# Side-chain replacements in a minibinder against an Emticicia HTH LytTR-type domain-containing protein

The target is an HTH LytTR-type domain-containing protein from Emticicia.

Target sequence: MNNETLLHIGGRLKIAPKNIRLLKADINYTEVHLDDGRTIISSITLGILEKRLQEFSFFRPNRSVVINLDYVVGFEESSAQIKMENNEIFKISCRRAKHFYDISKPKISGTFMIER

Starting binder sequence: QNKGNIIFDFDDEEEVEMIAEYFYRKANEEERKELNELLEEYKASPDKGKPSEEWKERFQELADRIAARQ

This is the structural model for those sequences.
């Protein structure tokens, strides 16, 4: 699959994964935050959407959020924090930190400082 | 971010109801009254699934306003 593939996100809505900045769980709903600042509200759970996105560059740093790695600009190792392009910060759970480091090495360590 | 809008399909009754429920939980008391009024107008419309453009603008404005306060 490629980033031009449209995925069913909720209702009758389909979106290209490249346009998704991150997804947030909210009780019974998932907020799908787009690259243009707009938001789709979906009744599909975060876990199901994560699975639909598994062939793309997405990462789940904790139970509440799935982020698009294409929008990550930094990682602070000592605090286990991921920084997004819009200065949003997400903490990685301890169990997921090694996985993030392994999948992000080719993309992140070559483009910005872990410490700043 | 100052252009954040909620995207949904006004032509799908189930989606309109789902989005209204989502925002009702997040709304304050005045916004809940506005939501209920919009939903009653929607349900009373003889052309369900095809709300007027004026109704769509009101619903969109309310949803965006509730979202911005979060």
């Amino acid at each position: 699959m490629n980033n031009e593939t449209l995925l069913h996100i909720g209702g009758r809505l389909k979106i290209a994964p490249k346009n998704i900045r991150l997804l947030k769980a909210d009780i019974n709903y998932t907020e799908v935050h787009l690259d243009d600042g707009r938001t789709i509200i979906s009744s599909i759970t975060l876990g199901i959407l994560e699975k639909r996105l598994q062939e793309f560059s997405f990462f789940r740093p904790n139970r509440s959020v799935v982020i698009n790695l294409d929008y990550v600009v930094g990682f602070e190792e000592s605090s286990a924090q991921i920084k997004m392009e819009n200065n949003e910060i997400f903490k990685i759970s301890c169990r997921r930190a090694k996985h993030f480091y392994d999948i992000s090495k080719p993309k992140i360590s070559g483009t910005f400082m872990i410490e700043r | 971010q100052n252009k954040g809008n909620i995207i949904f399909d006004f032509d799908d009754e189930e989606e309109v109801e789902m989005i209204a429920e989502y925002f009702y939980r997040k709304a304050n008391e005045e916004e809940r009254k506005e939501l209920n009024e919009l939903l009653e107008e929607y349900k009373a419309s003889p052309d369900k699934g095809k709300p007027s453009e004026e109704w769509k603008e009101r619903f969109q404005e309310l949803a965006d306003r509730i979202a911005a306060r979060q």

All structures and binding effects here are computed, and only experiments could confirm them.

## D11S, E21D and Y22V

Together, D11S, E21D and Y22V score far below the starting design, which remains the template. In the template's first helix, E21 hydrogen-bonds to target Y29, while Y22 lies against target Y29, E31 and I41 and hydrogen-bonds to E31. Loop residue D11 only grazes target R12. The candidate has no reliable pose. Shortening both helix side chains may remove important support, but their effects cannot be separated.

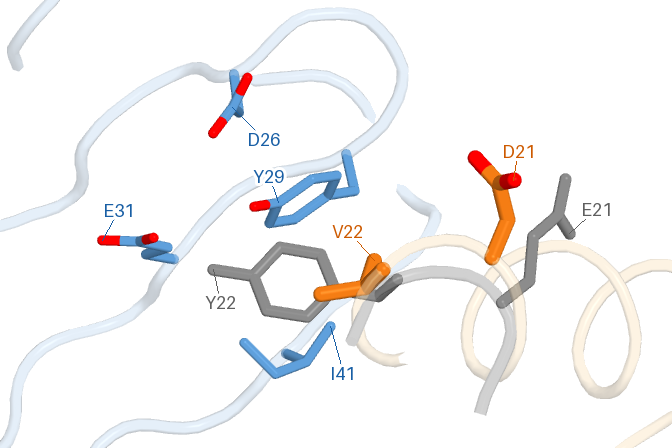
Y22V and E21D near target D26, Y29, E31 and I41, with old side chains gray, new ones orange and target residues blue. Throughout, dashed lines are the polar contacts of just the one model drawn; only those that persist from model to model count as bonds in the text.

## E15K

E15K, in the first helix, is predicted to be harmful and is dropped. The glutamate skims target G11, R12 and L13, whereas lysine rests on G11. The salt bridge to target R12 shifts from binder D12 to D11, and binder I19 loses its packing on target I41. A positive charge near R12 may be unfavorable.

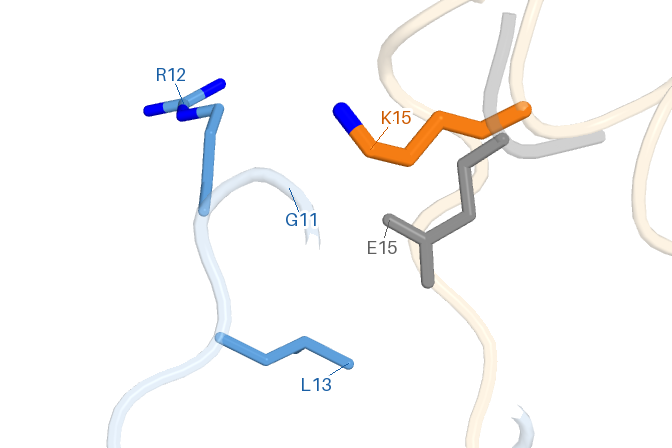
E15K beside target G11, R12 and L13.

## G4A and K26R

The candidate carrying G4A and K26R scores far below the template and is discarded. Loop residue G4 hardly contacts target R38, while helix residue K26 forms a salt bridge with target D26. Arginine keeps the charge, yet no dependable pose emerges. Either its bulkier tip or the loss of glycine's flexibility could be responsible.

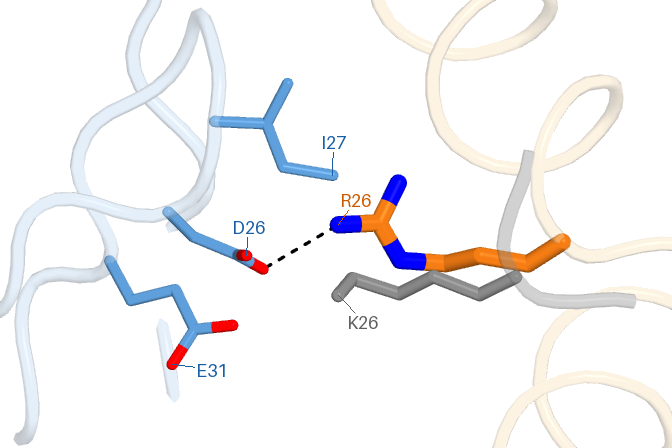
K26R near target D26, I27 and E31.

## D47K

D47K is predicted to be harmless but brings no gain, so the template stands. Neither side chain at this loop position makes lasting contact with the target. Elsewhere, binder M18 gains packing on target S43 and binder D12 loses its salt bridge to target R12, suggesting that this bridge is dispensable.

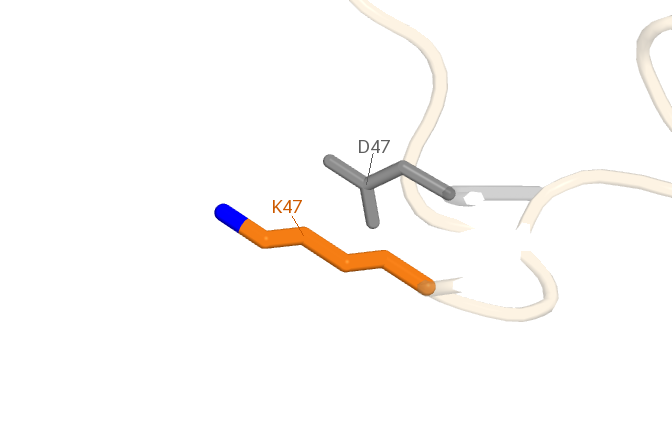
D47K, with no target residue close enough to be drawn.

## D12N and R25K

Combining D12N with R25K scores below the template, and neither is kept. In the binder's loop, neutral N12 gives up the aspartate's packing and salt bridge with target R12. In the helix, K25 still touches target I27 but lacks arginine's bridge to target D26. Binder M18 also leaves target I41. New contacts from binder I6 and I7 to I41, and from D11 to R12, apparently do not compensate.

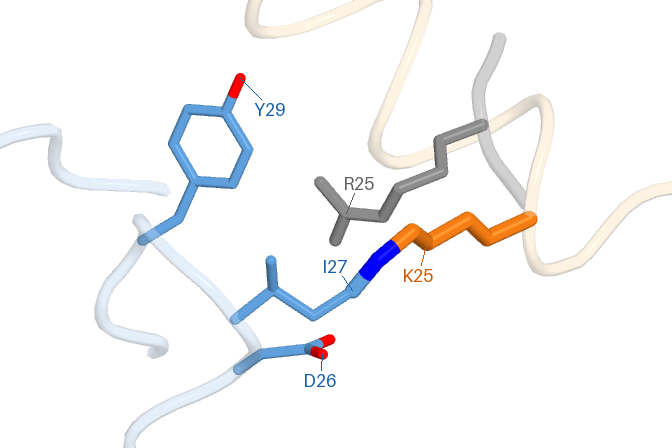
R25K beside target D26, I27 and Y29.

## N2P and I7V

N2P with I7V is predicted to be helpful, and this candidate becomes the template. Loop position 2 has no persistent target contact before or after. Binder V7, like isoleucine, packs against target R38 and I40 and forms a backbone hydrogen bond with target T39, as a pairing strand would. These unchanged contacts do not explain the gain.

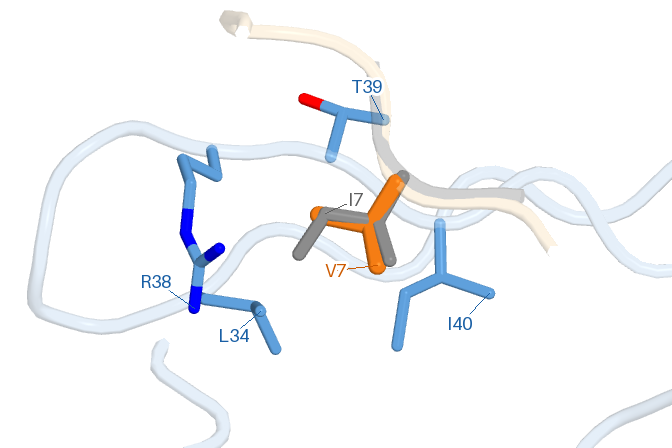
I7V among target L34, R38, T39 and I40.

## N5Y, I6H and E15V

With N5Y, I6H and E15V, the candidate falls far below the template and is set aside. Binder N5 had bonded backbone to backbone with target T39, I6 had brushed target T39 and I41, and E15 had lightly touched target G11 through L13. No trustworthy pose remains. The two loop replacements might disturb the backbone pairing, though none of the three is isolated.

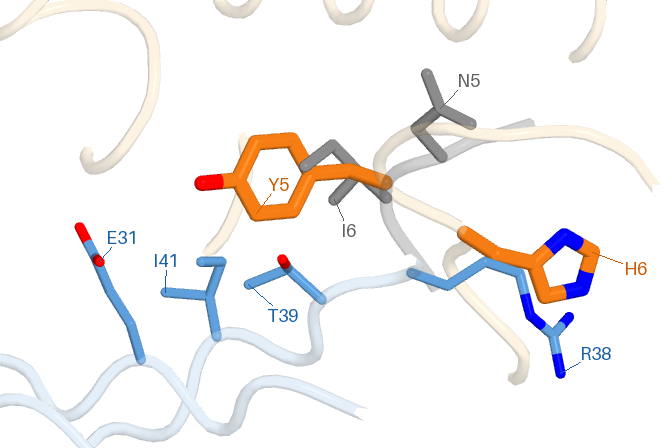
N5Y and I6H, laid onto the earlier design's pose, near target E31, R38, T39 and I41.

## I6F

I6F scores above the template and is carried forward. Where isoleucine makes only glancing contact, phenylalanine packs against target T39 and I41. Its broad ring probably covers this strand surface more fully. Binder E15 also gains a hydrogen bond to the backbone of target G11, while binder I19 loses its packing on I41.

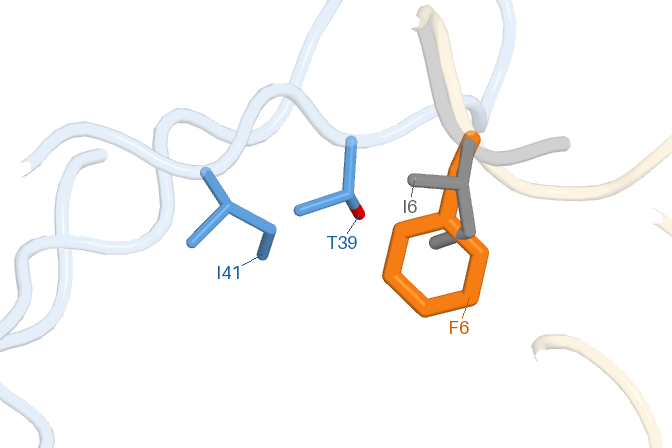
I6F against target T39 and I41.

## D11Q

The predicted effect of D11Q is neutral, and the template is unchanged. Glutamine hydrogen-bonds to target R12, which the aspartate scarcely reached. However, binder D9 loses its salt bridge to R12, and binder E15 its bond to target G11. The polar gains and losses may cancel.

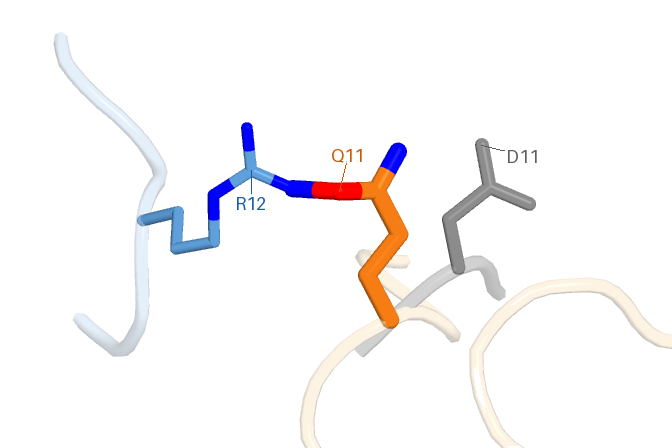
D11Q beside target R12.

## K26Y

On its own, K26Y is predicted to be very harmful, so lysine stays. Tyrosine trades the salt bridge with target D26 for a hydrogen bond, and binder D9 loses its bridge to target R12. An uncharged ring seems a poor partner for D26. Since the earlier arginine candidate also fared badly, lysine's shape may matter along with its charge.

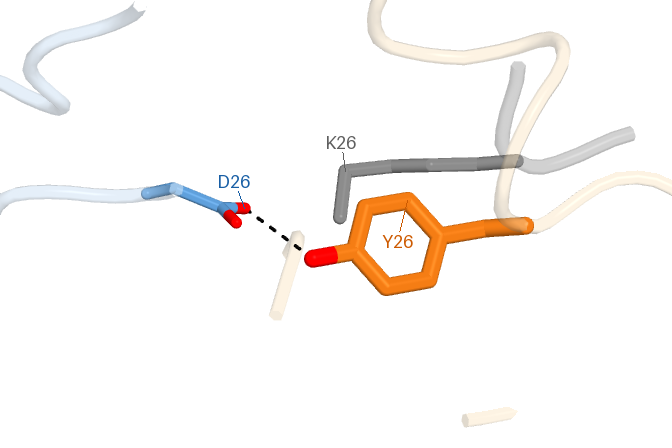
K26Y beside target D26.

## N5W, D11Y and K26N

The set N5W, D11Y and K26N scores far below the template and is not retained. With no credible pose, the binder's former contacts cannot be traced: N5's backbone bond to target T39, D11's faint touch on target R12 and K26's bridge to target D26. Losing lysine is a plausible cause, although the new aromatic loop residues may contribute.

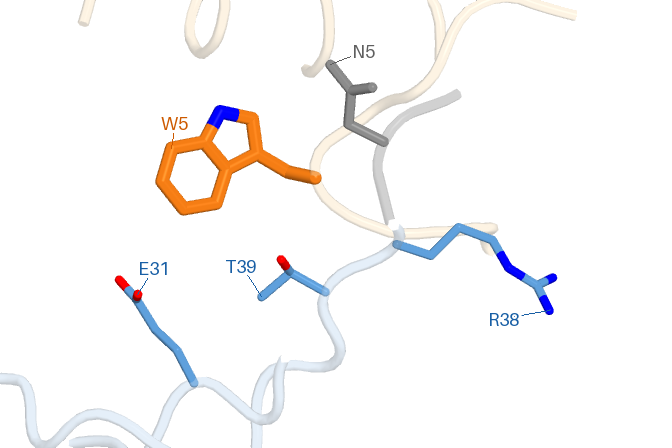
N5W near target E31, R38 and T39.

## V7W, D9E and M18V

V7W, D9E and M18V together score level with the template, which is retained. Binder W7 keeps valine's contacts and extends to target L13, I15 and L34. Binder E9 still packs on L13 but lacks the bridge to target R12, and helix residue V18 keeps target Y29 while losing I41. The added hydrophobic packing may offset these losses.

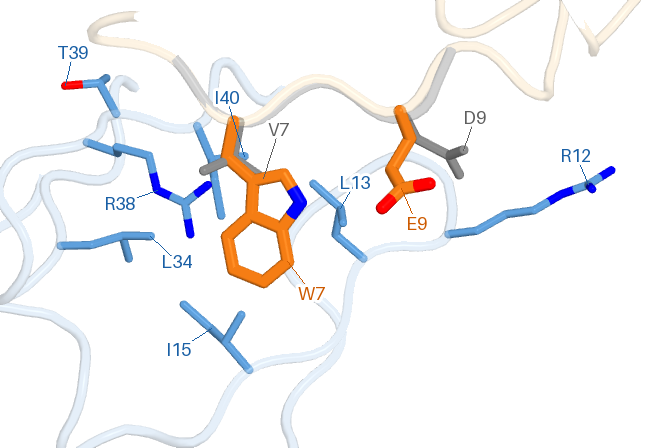
V7W and D9E near target R12, L13, I15, L34, R38 and I40.

## N5S and R25N

N5S plus R25N is predicted to be harmless, without displacing the template. Binder S5 preserves the bond to target T39, which uses only backbone atoms. In this template, binder R25 makes just marginal contact with target I27 and Y29, so asparagine, which still grazes Y29, probably has little to lose.

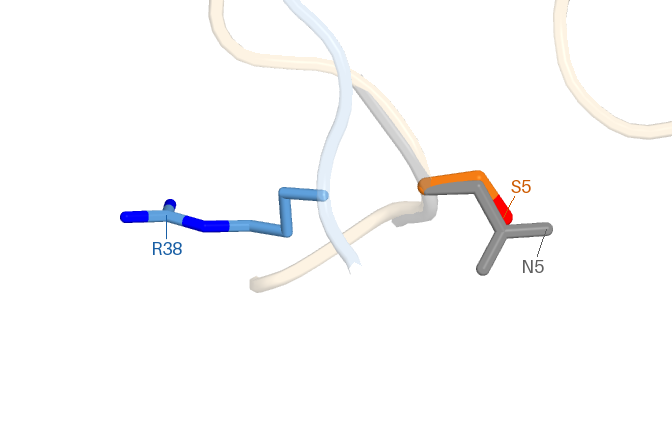
N5S near target R38.

## E15Q

E15Q scores about the same as the template and is not adopted. Glutamate packs on target G11 and hydrogen-bonds to its backbone, whereas glutamine only skims target G10, G11, L13 and I41. Neither that bond nor the negative charge appears essential.

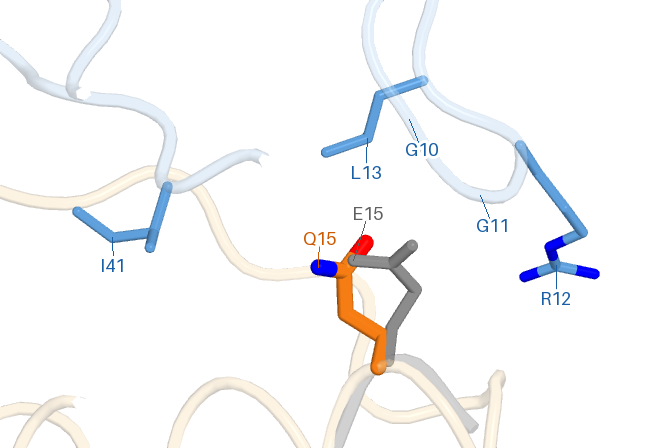
E15Q near target G10, G11, R12, L13 and I41.

## E15Y, I19S and E21K

The helix replacements E15Y, I19S and E21K are predicted to be helpful together and form the new template. Binder Y15 packs across target G10, G11 and L13, and hydrogen-bonds to the backbone of target I41 instead of G11. Glycines leave backbone exposed, which can suit a flat ring. Binder S19 gives up a slight contact with I41, and position 21 still only brushes target Y29. Binder D9 gains a bond to target R12's backbone, and M18 gains packing on target S43. Tyrosine is the likeliest contributor, but is not tested alone.

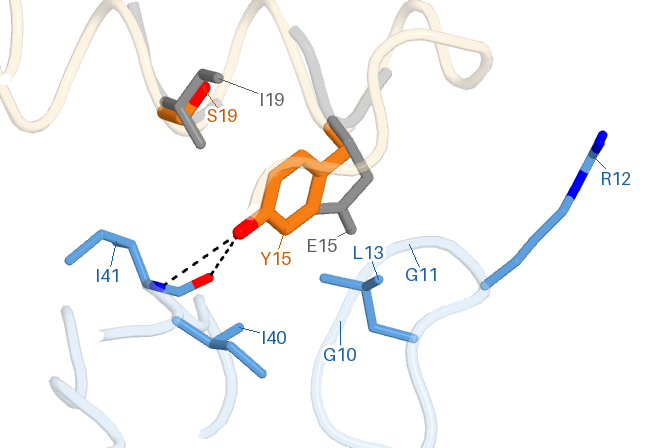
E15Y and I19S near target G10, G11, L13, I40 and I41.

## F8I, Y15D and Y22F

Making F8I, Y15D and Y22F scores below the template, so all three are dropped. Binder I8 loses a faint contact with target L13, and D15 keeps none of tyrosine's contacts. Binder F22 packs on target D26, Y29 and I41 but lacks the hydroxyl that bonded to target E31. Binder D12 regains target R12, while D9 loses target R12 and L13, and M18 loses target S43. Either tyrosine's removal could account for the decline.

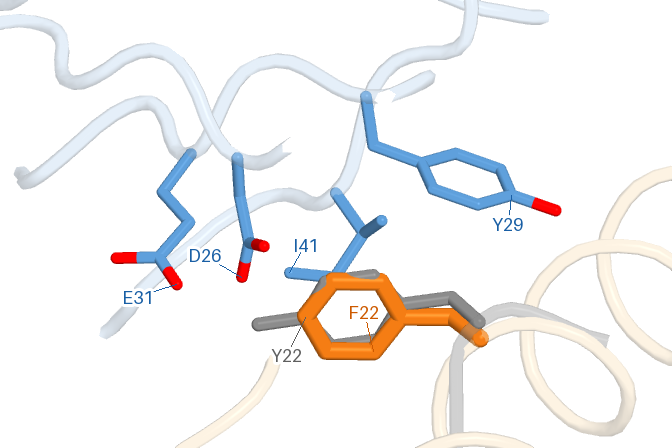
Y22F among target D26, Y29, E31 and I41.

## F6Y and V7L

F6Y with V7L makes no appreciable predicted difference, and the template holds. Binder Y6 packs on target T39 and I41 as phenylalanine does, and L7 reproduces valine's packing and backbone bond. Binder Y15 adds packing on I41. Both loop positions seem to accept similar side chains.

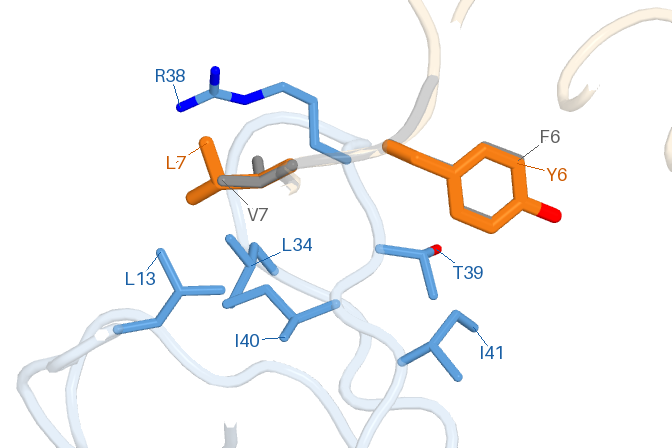
V7L and F6Y near target L13, L34, R38, T39, I40 and I41.

## The final design

The best design carries N2P, I6F, I7V, E15Y, I19S and E21K. It scores far above the start, with a confidently predicted interface.

Final binder sequence: QPKGNFVFDFDDEEYVEMSAKYFYRKANEEERKELNELLEEYKASPDKGKPSEEWKERFQELADRIAARQ

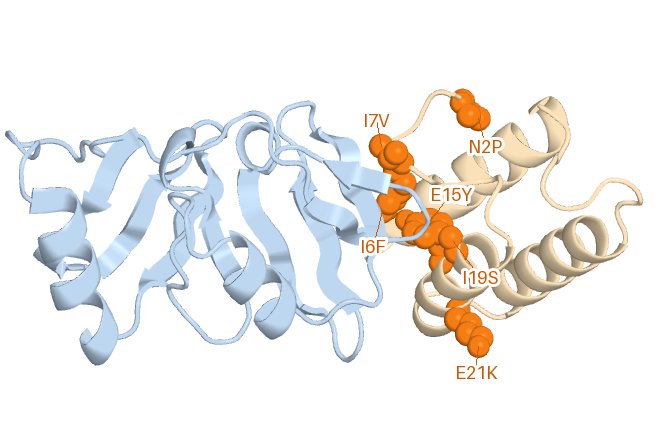
The final complex, with the target pale blue, the binder pale orange and side chains that differ from the start as orange spheres.

## What the target wants from a binder

The predictions favor a loop whose backbone pairs with target T39 through binder positions 5 and 7. Position 6 suits an aromatic ring over target T39 and I41, and position 7 accepts hydrophobic side chains of varied size against target R38 and I40. Binder D9 adds contacts with target R12 and L13, though salt bridges to R12 appear optional.

On the helix, the models favor Y15 over target G10, G11 and L13, M18 against target Y29, I41 and S43, and Y22 bonded to target E31. Binder K26 pairs with target D26, supported in the final model by R25, which seems more replaceable.

The predictions argue most clearly against tyrosine at binder position 26 and lysine at 15. Other substitutes at 26, aspartate or valine at 15, aromatics at 5, histidine at 6 and replacements of Y22 also merit caution, though each appears only in poorly scoring combinations.